The target was acyl carrier protein from Clostridia.

Target sequence: MVLEKVKHILAEQFDVEEDNITAEMSIADDLGADSLDVVDLLMSIEDEFEIEVPDGEVDNIKTVGDLVNYIEEHM

Starting minibinder sequence: MPSRRERRIERLADLAVHLVKRRNGGRLPVDLRRLSDDEVREYFKGQLAVGERHWGELSDADKRRFLDRVRRYQ

Predicted starting complex, target first:
Amino acid sequence: MVLEKVKHILAEQFDVEEDNITAEMSIADDLGADSLDVVDLLMSIEDEFEIEVPDGEVDNIKTVGDLVNYIEEHM
Amino acid sequence: MPSRRERRIERLADLAVHLVKRRNGGRLPVDLRRLSDDEVREYFKGQLAVGERHWGELSDADKRRFLDRVRRYQ
């Protein structure tokens, strides 16, 4: 559920196929996100799941799986 | 209430300062009050690895908001 919603958000933002997104993918390296992309992504995640992602946690969220784990721990 | 667009820019500014402080022992290594607007923008552009294309897509108002926000950390 969380992973599928996250893949949908990533697919929309980065214009890629949901089915090609895996938990092991790096948000920066594999999806090509810069800092503005990260901001957009975090705001979308916060709105969808009604959570907060403090700036201090951003360093710990490198892969799609890291993001899913964070969401599952804080929703 | 700031709009979603405005919050986006302020969030980027907060993240930029956070990343610079993390790299520099919890403090900004420069006094932003002594830099021009252009110098501040170039400093954070280099620190954030924001592509020139993405920065160029921001309006003048967005750029102003970013500058005002980062300068509040001084």
């Amino acid at each position: 559920m969380v992973l599928e919603k996250v893949k949908h958000i990533l697919a929309e933002q980065f214009d890629v196929e949901e089915d090609n997104i895996t938990a092991e993918m790096s948000i920066a390296d594999d999806l090509g996100a810069d800092s503005l992309d990260v901001v957009d992504l975090l705001m979308s995640i916060e709105d969808e799941f009604e959570i907060e992602v403090p700036d201090g946690e951003v360093d710990n969220i490198k892969t799609v799986g890291d993001l899913v784990n964070y969401i599952e721990e804080h929703m | 209430m700031p709009s979603r667009r405005e919050r986006r820019i302020e969030r980027l500014a907060d993240l930029a300062v956070h990343l610079v402080k993390r790299r520099n022992g919890g403090r900004l290594p420069v006094d932003l009050r002594r830099l021009s607007d252009d110098e501040v923008r170039e400093y954070f552009k280099g620190q954030l690895a924001v592509g020139e294309r993405h920065w160029g897509e921001l309006s003048d108002a967005d750029k102003r908001r970013f500058l005002d926000r980062v300068r509040r950390y001084q």

All structures were computer models, and the outcomes drawn from them were predicted rather than measured.

## Trial 1

The binder mutations L12I/G46R gave a predicted loss against the starting design. Binder L12, on helix 1, had rested against target S35, L36 and V39, whereas I12 no longer reached S35. The binder shifted, and its L15 left target V58. Position 46 made no lasting contact in either form, so the branched isoleucine may have fitted poorly.

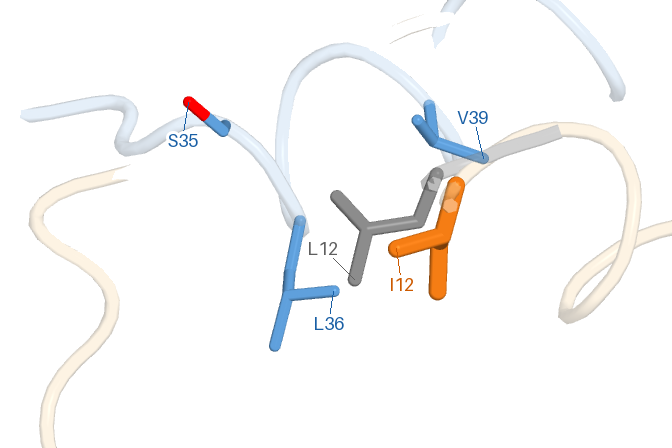
L12I beside target S35, L36 and V39, with the old side chain gray, the new one orange and target residues blue. Each close-up shows one of several predicted models, with close polar atoms joined by dashes; the text follows the consensus of the predictions, so the two can differ.

## Trial 2

With R4L/R8N/L19K, predicted affinity was much lower. On binder helix 1, R4 and R8 had formed salt bridges with target D47 and D40, respectively, while L19 only grazed target D59. The variant could not be placed reliably, perhaps because it lacked both arginines facing this acidic surface.

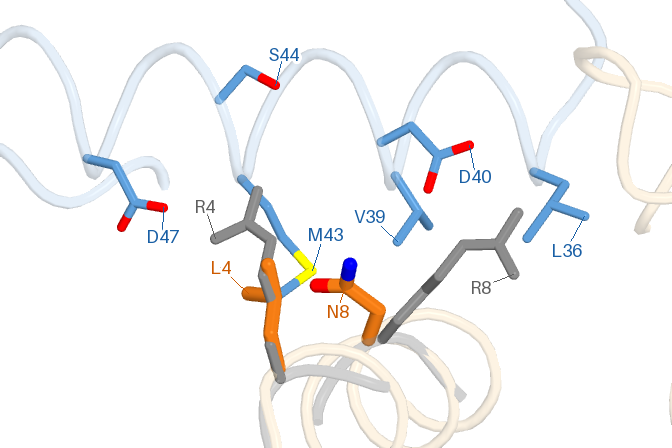
R8N and R4L overlaid on the earlier pose, near target D40, M43 and D47.

## Trial 3

R8L/V50I/R64Q was expected to hurt. Binder L8 lay against target L36, D37 and D40, without arginine's salt bridge. The binder adopted a different pose, carrying its loop residue 50 from the fringe of target D34 and S35 onto L42, M43, D55 and V58. Binder residue 64 stayed out of contact. The rearrangement obscured each mutation's effect.

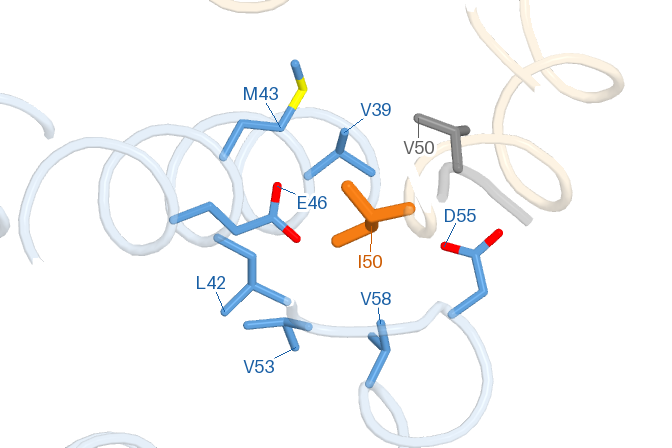
V50I near target L42, M43, D55 and V58, with the old binder overlaid on the new pose.

## Trial 4

A large predicted loss followed R8H/L12I/D14F. The mutations removed a possible repulsion between binder D14 and target D55, but also the arginine paired with target D40 and the leucine against target S35, L36 and V39. No dependable model emerged to show what replaced these contacts.

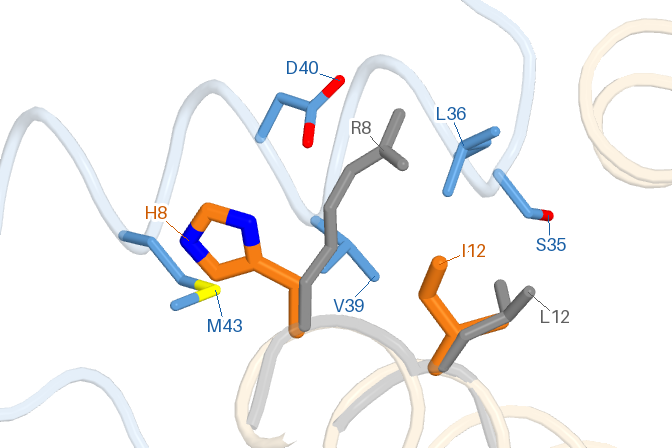
R8H and L12I overlaid on the earlier pose, near target S35, L36, V39 and D40.

## Trial 5

R4F/R8M/R11K/L12H lowered predicted affinity sharply and left the binder's placement uncertain. Binder R11 had bridged target E46 and D55 while hydrogen bonding to the V53 backbone. Lysine kept the charge but probably could not engage so many partners, and the arginines paired with target D47 and D40 were gone too.

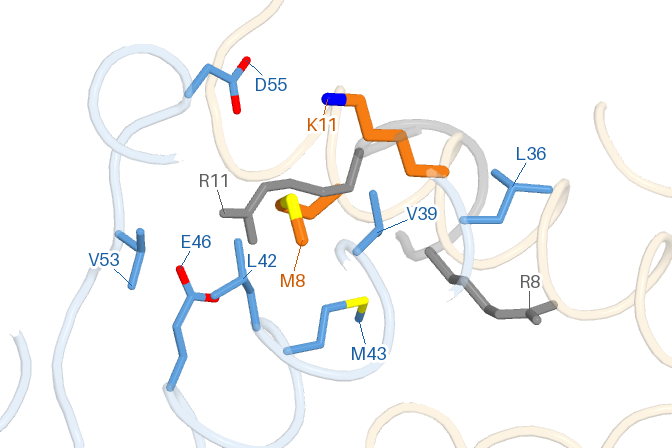
R11K and R8M with target L36, M43, E46, V53 and D55.

## Trial 6

R8Y/D14M was expected to hurt considerably, and the complex could not be modeled with confidence. As in trial 4, any benefit from removing the binder's negative charge near target D55 was outweighed. Tyrosine could not reproduce the salt bridge to target D40, and its ring may have been awkward beside L36 and M43.

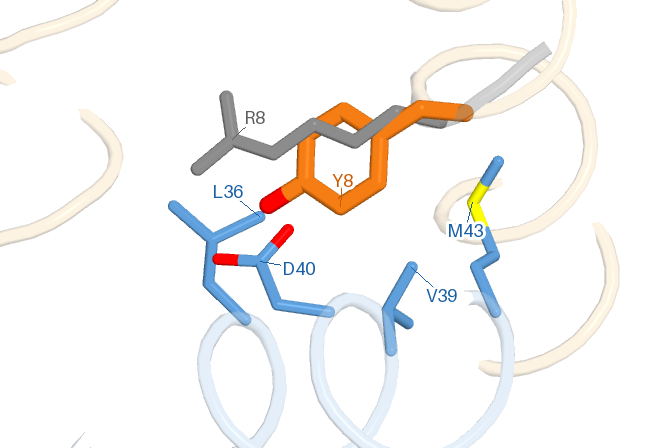
R8Y overlaid on the earlier pose, near target L36, V39, D40 and M43.

## Trial 7

V50M/G51S/H54K/L67F produced a large predicted gain and became the working design. On binder helix 3, H54 had leaned on target D34 and L36, whereas K54 formed salt bridges with target D34 and D37. In the preceding loop, M50 reached target L36, and L48 gained a backbone hydrogen bond with target S35. Binder S51 remained peripheral, and F67 made no lasting contact. Charge pairing and nonpolar cover for L36 plausibly both contributed, although neither was tested alone.

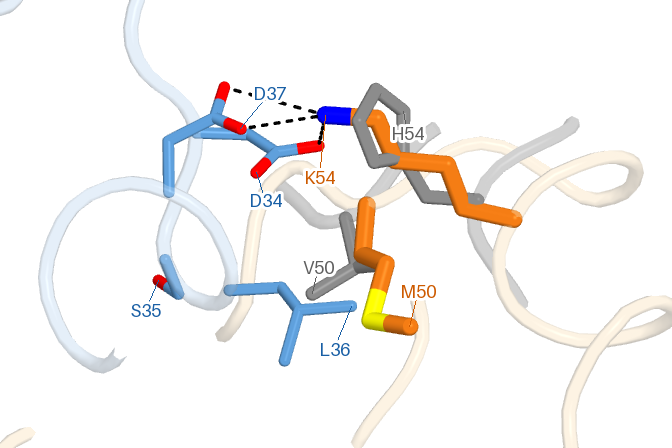
H54K and V50M with target D34, S35, L36 and D37.

## Trial 8

Against the new working design, R4M/R7M/R8D/R22K gave a large predicted loss. Binder R4, R8 and R22 had paired with target D47, D40 and D59, respectively, and R7 had lain against target M43. No reliable pose was found. Reducing the positive charge of helix 1 while placing aspartate near target D40 probably spoiled the electrostatic match.

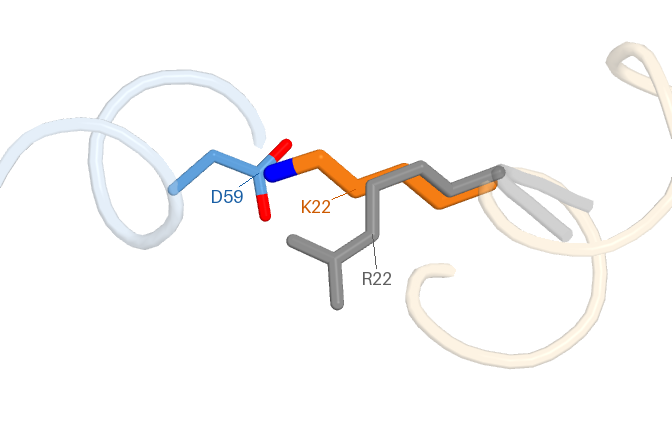
R22K overlaid on the earlier pose, near target D59.

## Trial 9

Predicted affinity was much lower for R8L/H18R/K45R/M50A. Binder L8 contacted target L36, D40 and M43, and binder R4 switched from target D47 to D40. R18 lacked histidine's hydrogen bond to target D59, the short A50 no longer covered target L36, and position 45 stayed out of contact. The changes at binder positions 18 and 50 were both possible causes.

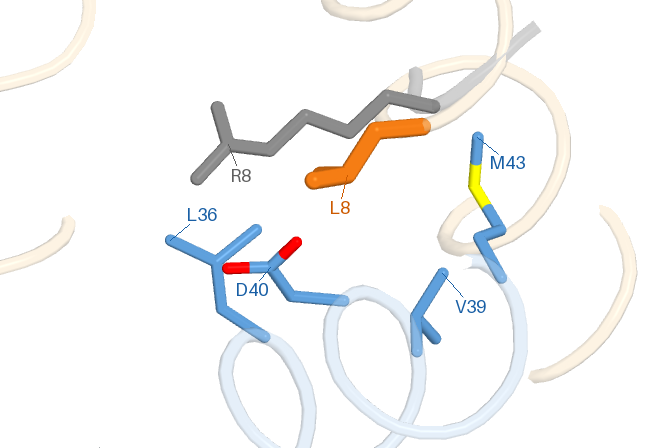
R8L with target L36, V39, D40 and M43.

## Trial 10

M1S/R8L gave a predicted gain and was carried forward. Binder L8 gave up the salt bridge to target D40 but settled against L36, V39, D40 and M43, a largely nonpolar patch suited to leucine. Binder R4 left target D47 to pair with D40, also hydrogen bonding to its backbone and to S44. Position 1 made no steady contact, so this exchange seemed the likelier explanation. The result suggested that the accompanying mutations had driven the losses in trials 3 and 9.

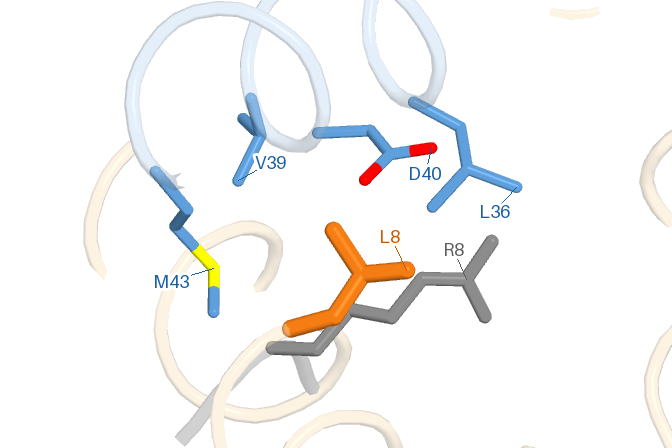
R8L among target L36, V39, D40 and M43.

## Trial 11

R4H/H18M/K54N lowered predicted affinity. Binder H4 retained contact with target M43 but lost the bonds to D40 and S44. Binder N54 offered target D34 and D37 hydrogen bonds in place of salt bridges, while M18 added contact with target G56. Weaker charge pairing at two sites probably outweighed the added contacts.

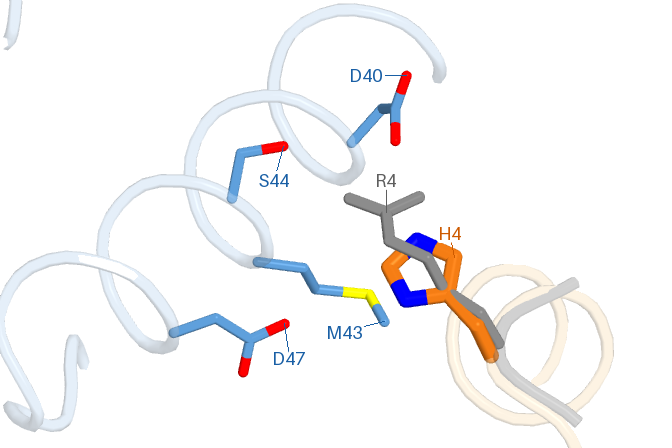
R4H with target D40, M43, S44 and D47.

## Trial 12

H18F/Q47Y/A49G was expected to help and joined the working design. Binder F18 extended across target D55 and G56, where histidine had met only D55. G49 preserved the loop's backbone hydrogen bonds to target S35, and Y47 gave up a marginal contact with that serine. The larger ring at position 18 may have suited the open surface at a glycine, but its effect was not isolated.

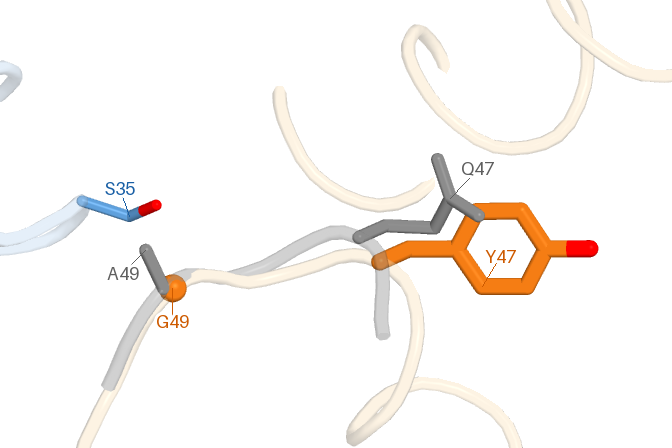
A49G and Q47Y with target S35.

## Trial 13

L8R/M50V/K54D brought a large predicted loss. Binder D54 put a negative charge beside target D34, where lysine had bridged D34 and D37. The restored R8 only brushed target L36 and D40, although V50 still met L36. The binder shifted, and its G49 lost the hydrogen bond to the target S35 backbone. Charge reversal and poorer packing probably both mattered.

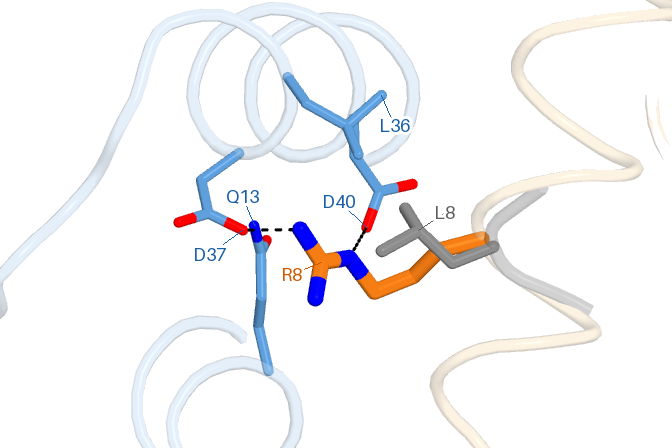
L8R near target L36, D37 and D40, with the old binder overlaid on the new pose.

## Trial 14

For R4K/R11M/L48D/L58Y, predicted affinity fell steeply, and no trustworthy pose emerged. Binder L48 and L58 had been peripheral, whereas R4 and R11 had held extensive polar networks. Methionine could not replace the salt bridges from R11 to target E46 and D55, a likely cost, and D48 added negative charge opposite an acidic target.

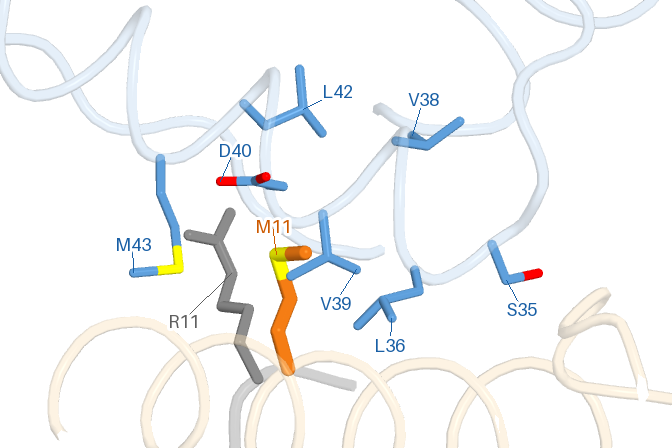
R11M overlaid on the earlier pose, near target V39, L42 and M43.

## Trial 15

R11Y/F18R/G49T was expected to hurt substantially. Binder Y11 still lay against target V39 and M43 and hydrogen bonded to E46, but lost the salt bridges to E46 and D55 and the bond to the V53 backbone. Binder R18 and R7 gained salt bridges with target D59 and D47, respectively, and T49 added hydrogen bonds to target S35. These additions apparently could not compensate for replacing R11 and F18.

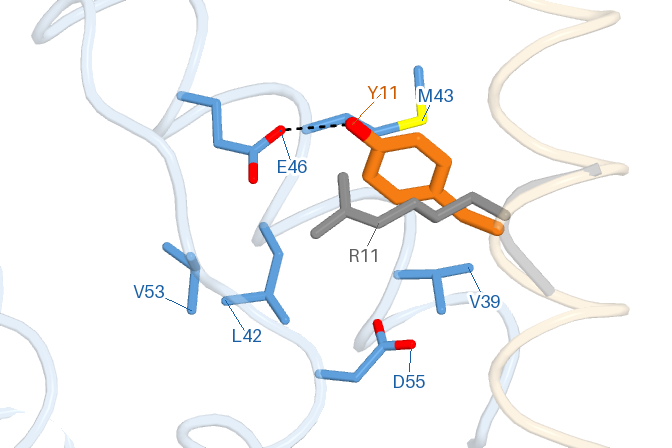
R11Y with target V39, M43, E46, V53 and D55.

## Trial 16

A large predicted loss accompanied L12K/L15F. Binder K12 left target S35 and paired with D40, while binder R4 returned to target D47, abandoning D40 and S44. F15 kept leucine's contacts with target D55 and V58 and added S35 and V39. Lysine may have competed with R4 or been costly to bury beside target L36 and V39, although crowding by phenylalanine was also possible.

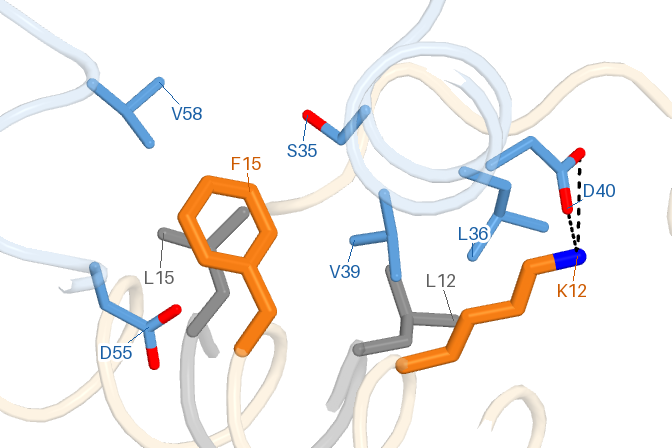
L15F and L12K with target S35, L36, V39, D40, D55 and V58.

## Trial 17

L8V/F18H/G49L/M50I left predicted affinity essentially unchanged. Binder V8 reached only target M43, H18 lost target G56, and I50 merely skimmed the surface. Binder L49 kept the backbone bonds to target S35 and added contact with D34, while binder L12 and R22 gained packing against target V39 and D59, respectively. These changes may have balanced out.

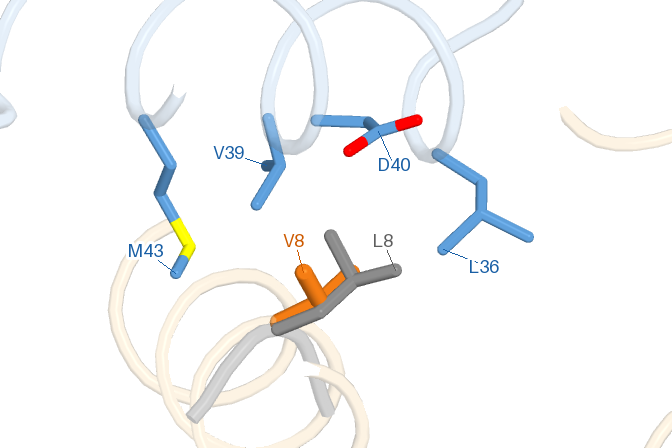
L8V with target L36, V39, D40 and M43.

## Trial 18

D14N/G49H/S51E/L58Y resulted in a predicted loss. Binder N14 remained marginal, H49 kept the bonds to target S35 while touching D34, and Y58 replaced M50 against target L36. Binder E51 gained a backbone hydrogen bond to target D34, though its negative charge may have been unfavorable there. The contacts did not clearly explain the outcome.

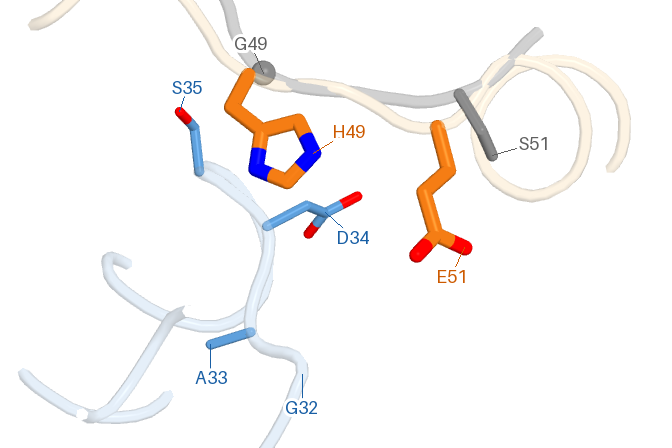
G49H and S51E with target G32, A33, D34 and S35.

## Trial 19

With R4K/R7H/L8F, predicted affinity was far lower. Binder K4 paired with target D47 instead of engaging D40 and S44. H7 and F8 kept their predecessors' partners, but binder L12 lost target L36, and backbone bonding to target S35 passed from binder G49 to L48. Loss of the arginine network, the bulk of phenylalanine, or both could have been responsible.

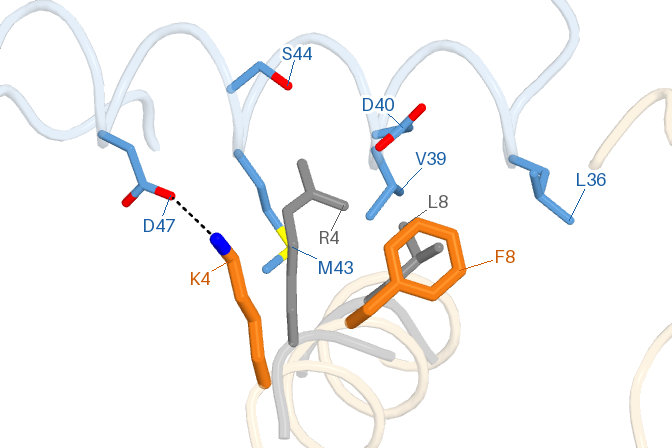
L8F and R4K with target L36, V39, D40, M43, S44 and D47.

## Final design and target preferences

The working design from trial 12 was the best overall, with much higher predicted affinity than the start and a confidently modeled interface. It carried M1S/R8L/H18F/Q47Y/A49G/V50M/G51S/H54K/L67F.

Final sequence: SPSRRERLIERLADLAVFLVKRRNGGRLPVDLRRLSDDEVREYFKGYLGMSERKWGELSDADKRRFFDRVRRYQ

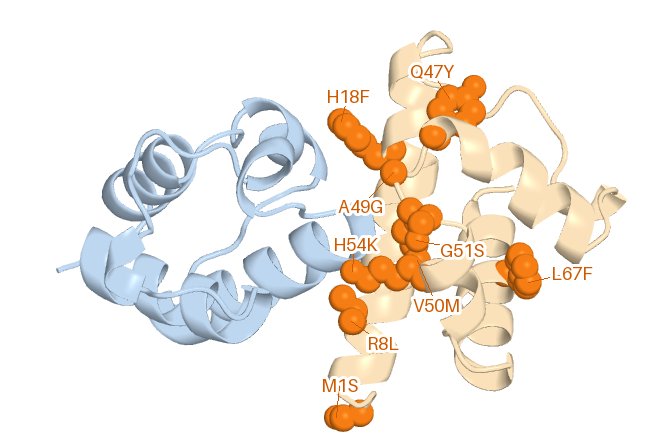
The final complex, with the target pale blue, the binder pale orange and side chains that differ from the start as orange spheres.

The predictions favored a nonpolar center surrounded by positive charges. On binder helix 1, L8 and L12 covered the target patch around L36, V39 and M43, while L15 and F18 lay over target D55, G56 and V58. Arginine was favored at binder position 4, for target D40 and S44, and at position 11, for target E46, D55 and the V53 backbone. Binder R7 rested on target M43, and R22 paired with target D59.

At the second contact area, the models favored binder K54 between target D34 and D37, M50 against target L36, and a loop backbone bonded to target S35. That bonding persisted with several different residues at binder position 49.

The predictions argued against replacing binder R4, R11 or L12, placing aromatic rings at position 8, or introducing acidic residues near the target's aspartates, although all these changes were tested only in combinations. Extra contacts were not generally expected to help when they came at the expense of the salt bridges from R4, R11 and K54.